Substitutions in a minibinder against LYR motif-containing protein 4

The target is LYR motif-containing protein 4: MAASSRAQVLDLYRAMMRESKHFSAYNYRMYAVRRIRDAFRENKNVKDPVEIQALVNKAKRDLEIIRRQVHIGQLYSTDKLIIENQEKPRT

The starting binder is: SMSVMEKFDAADAQDDKIDAMNDELNRLIAAGDDEKAEKIRERIHKAMERFDQMDADILIHMAAEQQ

Folding the sequences together gives this model.
Amino acid sequence: MAASSRAQVLDLYRAMMRESKHFSAYNYRMYAVRRIRDAFRENKNVKDPVEIQALVNKAKRDLEIIRRQVHIGQLYSTDKLIIENQEKPRT
Amino acid sequence: SMSVMEKFDAADAQDDKIDAMNDELNRLIAAGDDEKAEKIRERIHKAMERFDQMDADILIHMAAEQQ
């Protein structure tokens, strides 16, 4: 049912937000959470079951990426996230 | 819903505010103005606490939207 798949996407977005709070570098945390909010906005009206399943699969991959980047980020403070598409210079 | 979207907009604005304060902190550190840098660090800390509260509220309201 599309409603239960939509609920799964929402649960994954919430999990990503929770994992992002573990970034030791605040700029990573803000950037990751902002990207998650943008994804929610872009996809809130998607109703096609095939597209919803694609969102589920992507959100699962992104959650695992965040978990790995949190671990790596704790070893060093960096400005780059694997989910970022732009540089954020430190000056 | 609009209430969740309004909360997202407020969180984005808070992020922008914190970004601006971090940029100012970096300028003050480079200038060697330790007094002003310390003051803005305190403001950033409080703004981050507010961001965390906003984030928790968003998670609650996202769960309510499933109903």
């Amino acid at each position: 049912m599309a409603a239960s798949s939509r609920a799964q996407v929402l649960d994954l977005y919430r999990a990503m937000m929770r994992e992002s709070k573990h970034f030791s570098a605040y700029n990573y945390r803000m950037y990751a959470v902002r990207r998650i909010r943008d994804a929610f906005r872009e996809n809130k009206n998607v109703k096609d079951p095939v597209e919803i399943q694609a969102l589920v699969n992507k959100a699962k991959r992104d959650l695992e990426i965040i978990r790995r980047q949190v671990h790596i980020g704790q070893l060093y403070s960096t400005d780059k996230l694997i989910i970022e598409n732009q540089e954020k210079p430190r000056t | 819903s609009m209430s969740v979207m309004e909360k997202f907009d407020a969180a984005d604005a808070q992020d922008d505010k914190i970004d601006a304060m971090n940029d100012e902190l970096n300028r003050l550190i480079a200038a060697g103005d330790d007094e002003k840098a310390e003051k803005i660090r305190e403001r950033i800390h409080k703004a981050m606490e507010r961001f965390d509260q906003m984030d928790a509220d968003i998670l609650i309201h996202m769960a309510a939207e499933q109903q």

Every structure and binding outcome here comes from computation, not measurement.

The first variant changes D to Q at position 15 and A to E at position 63. Predicted binding is stronger, and both are kept. Q15 trades a salt bridge with target R37 for hydrogen bonds to R37 and the M30 backbone, while lying against M30 and R34. Position 63 only grazes target R14 either way, so the glutamine is the likelier cause.

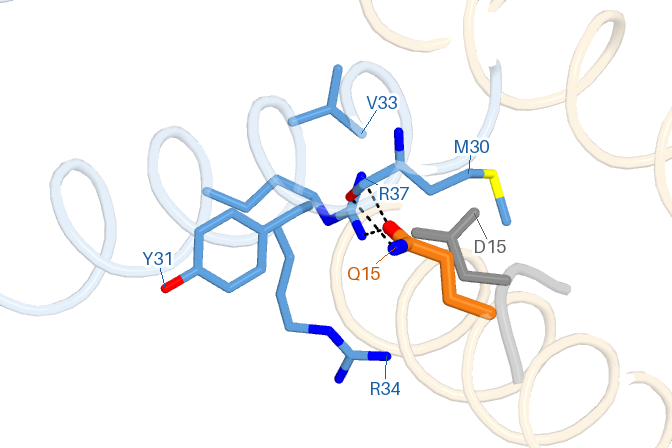
D to Q at position 15, with the old side chain gray, the new one orange and target residues, including M30, R34 and R37, blue. Here and below, any dashes link polar atoms that lie close in one sampled model; the discussion ignores those that don't recur across predictions.

Next come D to I at position 9, Q to L at 15, D to P at 55 and L to F at 59. The predicted effect is strongly negative, and the binder cannot be placed reliably. I9 cannot keep the salt bridge to target R41, L15 lacks glutamine's amide, and proline probably disturbs the binder's second helix.

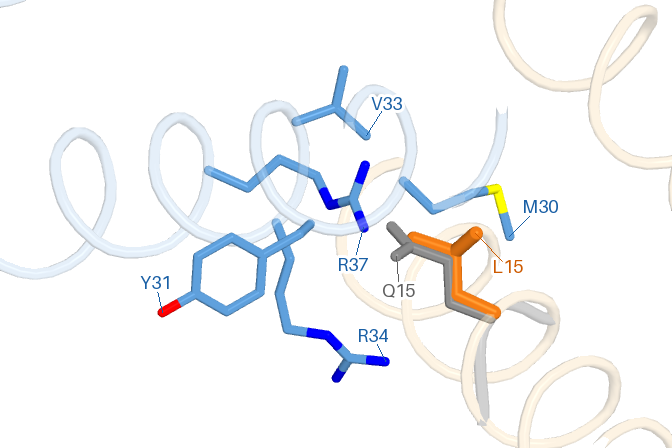
Q to L at position 15, overlaid on the earlier pose, near target M30, R34 and R37.

With R to I at binder position 41 and D to K at 55, predicted binding is much weaker. No dependable complex emerges. The binder's R41 has no steady partner, but its D55 lies near target K21 and R29, where a lysine may be repelled.

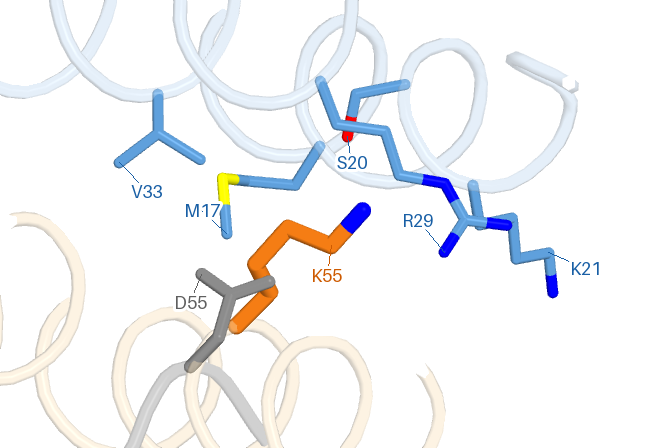
D to K at position 55, with target M17, K21 and R29.

Changing M to I at position 5 and F to Y at 8 has a large negative predicted effect and leaves the placement uncertain. M5 and F8 both rest against target F40, a patch that may not accommodate a branched side chain or an added hydroxyl.

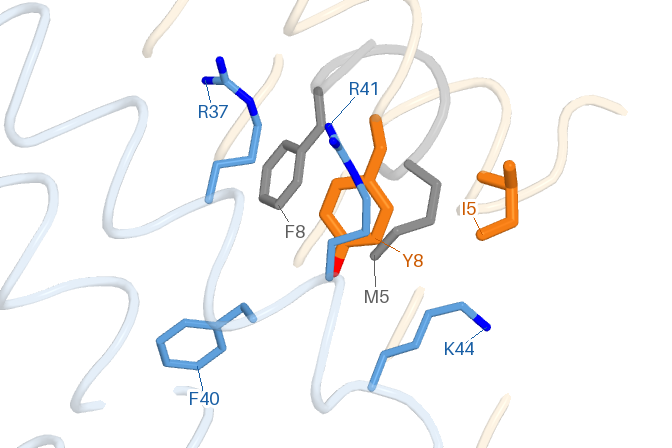
F to Y at position 8 and M to I at 5, with target R37, F40, R41 and K44.

Another variant combines Q to V at position 15, D to Y at 16 and at 55, and M to W at 62. Predicted binding is weaker, with no trustworthy model of the contacts. Q15's hydrogen-bonding amide and the charge pairing D16 with target R34 are removed, and tryptophan may crowd methionine's place among target L10, Y13, R14 and F40.

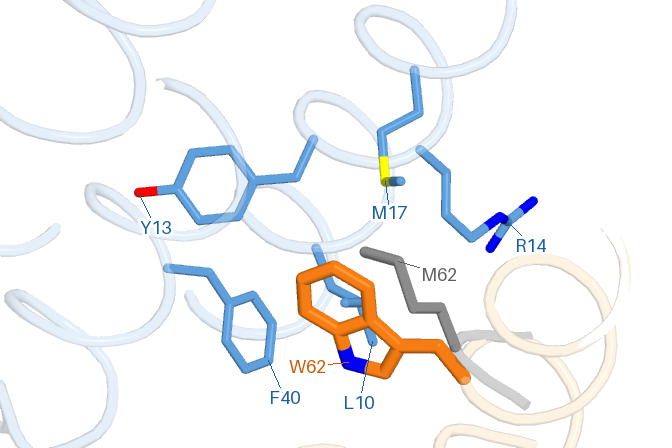
M to W at position 62, overlaid on the earlier pose, near target L10, Y13 and F40.

For D to E at position 16 with M to I at 62, the predicted effect is negative. The binder's position is unresolved. Glutamate retains the charge that pairs with target R34, so suspicion falls more on isoleucine, which lacks methionine's reach and flexibility.

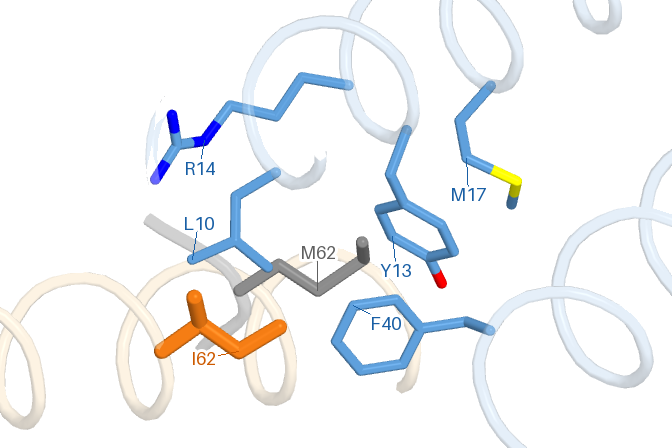
M to I at position 62, with target L10, Y13, R14 and F40.

Substituting F to L at position 8 and Q to I at 15 greatly weakens predicted binding. No reliable arrangement results, perhaps because the binder loses both the ring beside target F40 and the amide that bonds to target M30 and R37.

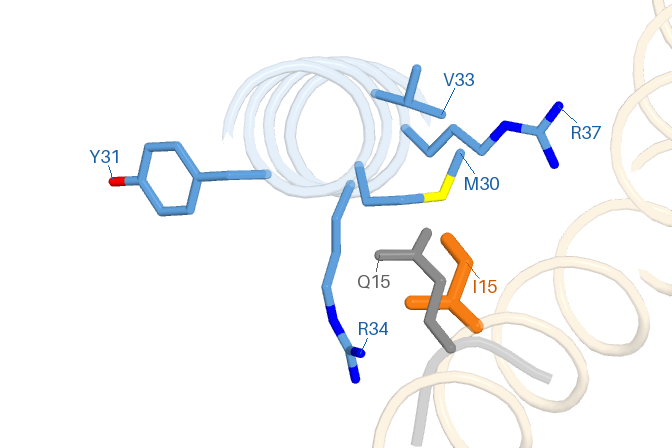
Q to I at position 15, with target M30, R34 and R37.

Pairing N to Q at position 26 with F to L at 51 makes predicted binding much stronger, and this becomes the best design so far. Binder position 26 has no steady contact before or after. F51 presses against target M30 and V33, whereas L51 only brushes them and R37. The binder shifts, bringing D52 against target K21 and giving D19 a backbone hydrogen bond to target Y26, while D9 loses its salt bridge to target R41. The smaller side chain may let the helices settle better, though neither substitution is tested alone.

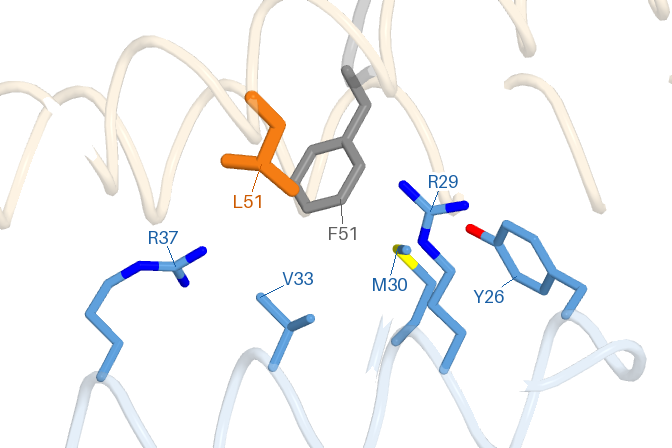
F to L at position 51, with target M30, V33 and R37.

The next substitutions are I to L at position 18, M to E at 48, I to E at 60 and E to A at 63. The predicted effect is positive, and all four carry forward. L18 exchanges packing against target Y26 for a backbone hydrogen bond to it. Where M48 lies against target Y26, R29 and M30, E48 keeps M30 and forms a salt bridge with R29, which binder D52 gives up. A63 loses a salt bridge to target R14 but removes a like charge near target D11, and position 60 stays peripheral. Better charge matching plausibly contributes.

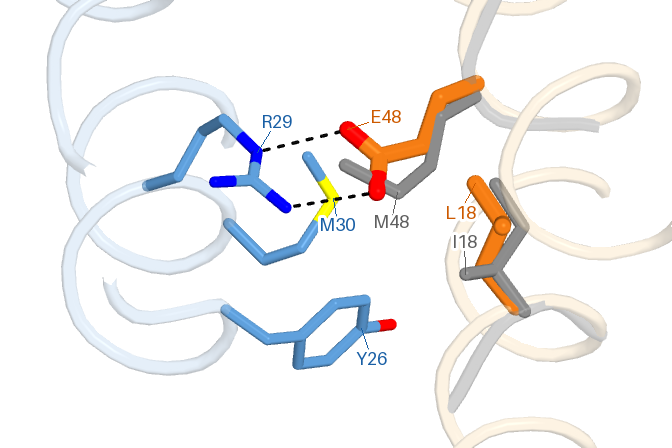
M to E at position 48 and I to L at 18, with target Y26, R29 and M30.

With N to I at position 22 and L to E at 51, predicted binding is far weaker. I22 adds target M30 to its Y26 contact, and E51 gains a salt bridge with target R37, but binder L18 and D19 lose their hydrogen bonds to Y26. That loss, or the cost of a charge near nonpolar M30 and V33, may outweigh the gains.

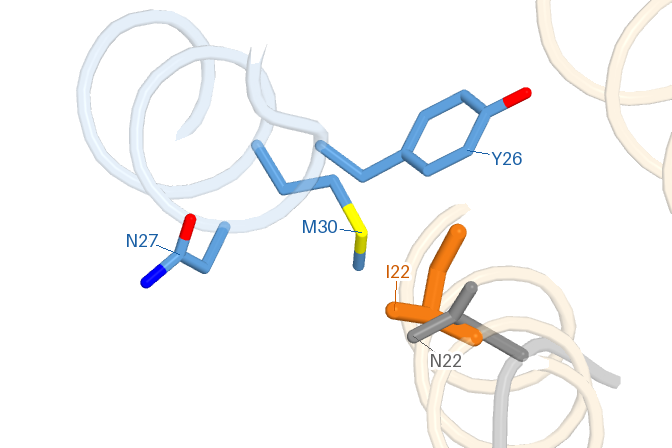
N to I at position 22, with target Y26, N27 and M30.

Changing D to E at positions 12 and 16 leaves predicted binding about the same, and the aspartates stay. E12 pairs with target R34 and R37 in place of R37 and R41, and E16 still pairs with R34. These flexible arginines seem to accept either length of acid.

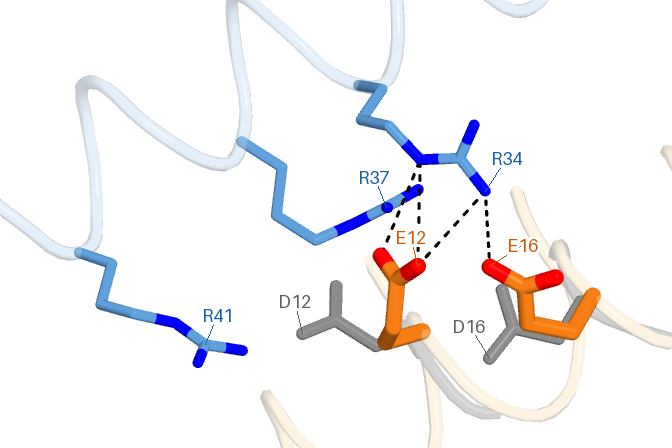
D to E at positions 12 and 16, with target R34, R37 and R41.

The predicted effect of F to L at position 8 with A to I at 63 is negative. L8 retains phenylalanine's partners, target R37, F40 and R41, and I63 meets target L10 more closely, so these contacts do not explain the result. Elsewhere, L59 loses target Y13 and M62 loses target K44, which may signal a poorer fit.

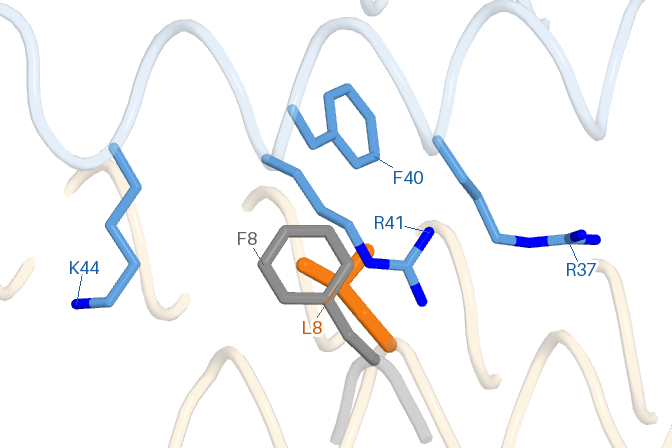
F to L at position 8, with target R37, F40 and R41.

Combining F to L at position 8, D to L at 12, D to Q at 19 and M to I at 62 sharply weakens predicted binding. The model gives no credible placement. Removing the acids that pair with target R34, R37 and R41, while reshaping both F8 and M62 beside target F40, probably costs too much at once.

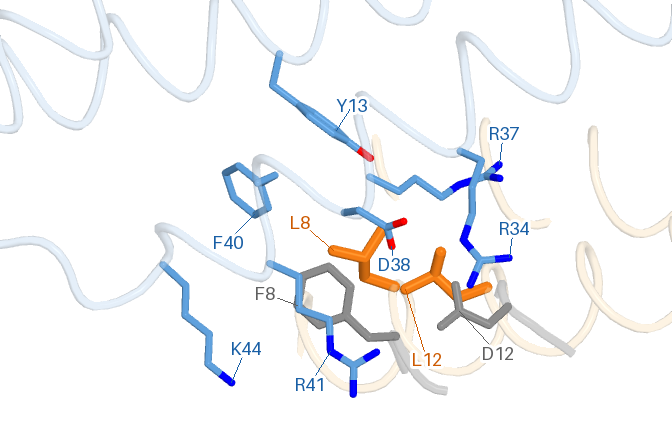
F to L at position 8 and D to L at 12, with target R34, R37, F40 and R41.

For D to L at position 19 with L to E at 59, the predicted effect is strongly negative. L19 lies against target N27 and M30, without aspartate's hydrogen bonds to Y26 or salt bridge to R34. E59 keeps target R14 but loses Y13 and F40. Each substitution appears to bring unsuitable chemistry: a nonpolar group to a polar site, and a charge to an aromatic patch.

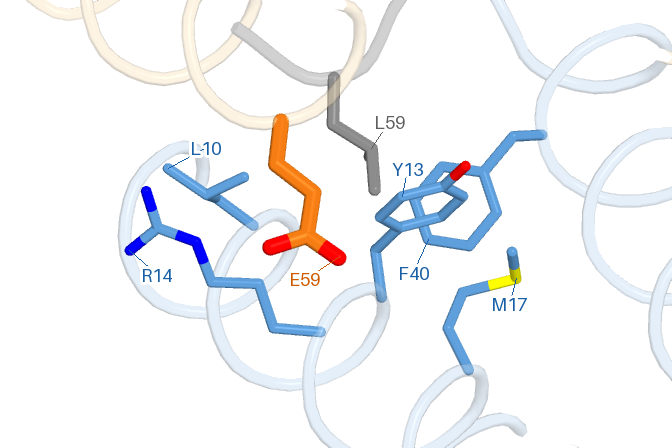
L to E at position 59, with target Y13, R14 and F40.

After F to W at position 8 and A to V at 11, predicted binding is weaker. W8 still meets target R37, F40 and R41, and V11 still meets R37, but binder D12 loses its salt bridge to that arginine. The extra bulk may displace it.

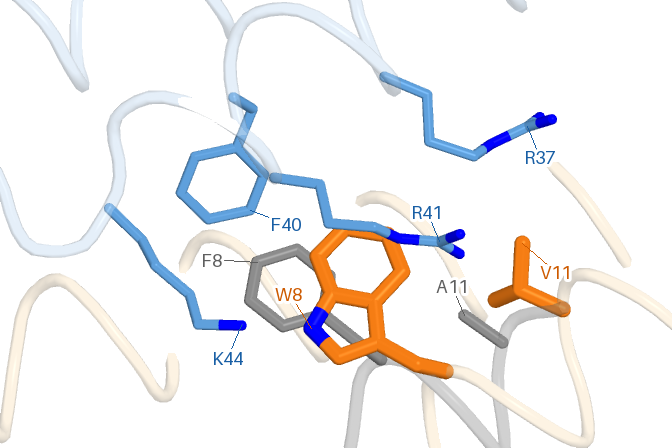
F to W at position 8 and A to V at 11, with target R37, F40 and R41.

A variant with D to A at position 12, D to T at 19, L to R at 51 and L to I at 59 has a large negative predicted effect. The salt bridges from positions 12 and 19 vanish, and R51 puts positive charge near target R34 and R37. The binder moves, taking position 59 from target Y13, R14 and F40 over to R29, M30 and V33. Lost charge complementarity is a likely reason.

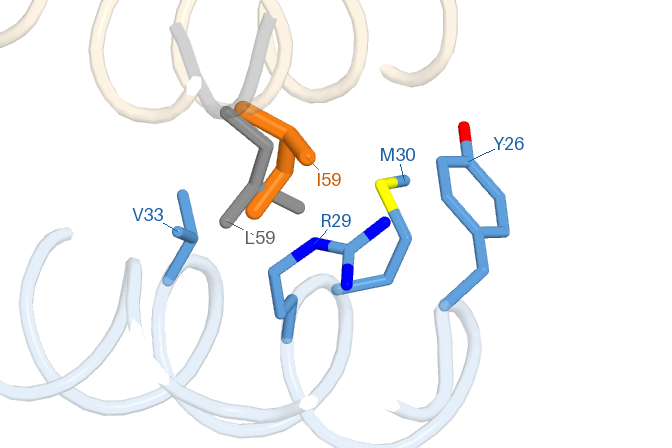
L to I at position 59, with the old binder overlaid on the new pose, near target R29, M30 and V33.

With Q to R at position 15 and E to A at 48, predicted binding is much weaker. The binder shifts, and R15 lies against target M30 and V33 without glutamine's hydrogen bonds. A48 loses the salt bridge to target R29 and has no steady contact. Both substitutions make the binder more positive, which probably suits this arginine-rich face poorly.

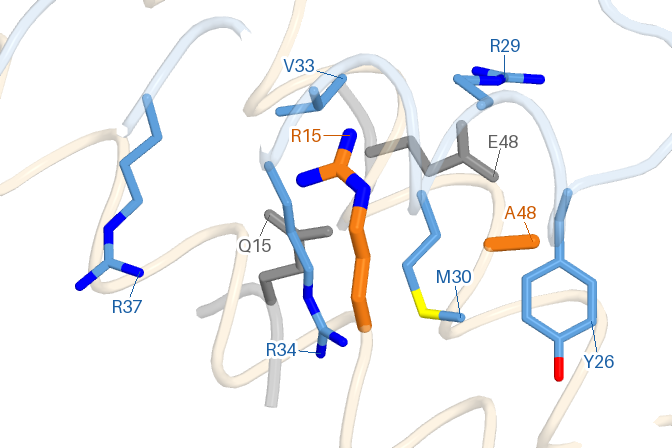
Q to R at position 15 and E to A at 48, with target R29, M30, V33 and R37.

The best design overall is the ninth variant, with much stronger predicted binding than the start. It carries Q15, L18, Q26, E48, L51 and E60, with position 63 back to alanine.

Its sequence is: SMSVMEKFDAADAQQDKLDAMNDELQRLIAAGDDEKAEKIRERIHKAEERLDQMDADILEHMAAEQQ

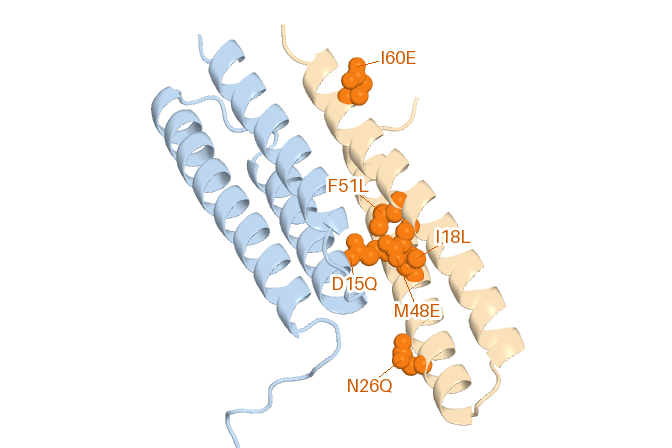
The final complex, with the target pale blue, the binder pale orange and side chains that differ from the start as orange spheres.

The predictions favor a binder that meets this target's basic surface with acids: at positions 12, 16, 19 and 55 for the target's R34, R37 and R41 cluster, at 48 for R29 and at 52 for K21. They favor glutamine at 15, bonding to target R37 and the M30 backbone, and hydrogen bonds from binder L18 and D19 to target Y26. Around target L10, Y13, F40 and K44 they favor nonpolar M5, F8, L59 and M62, with a small A11 beside target R37 and leucine at 51 near target M30 and V33.

Because the substitutions come in groups, preferences at single positions remain inferences. With that caution, the predictions argue against adding positive charge opposite the target's arginines, stripping away the paired acids, placing charges at 51 or 59, putting proline in a helix, or replacing F8, Q15 or M62.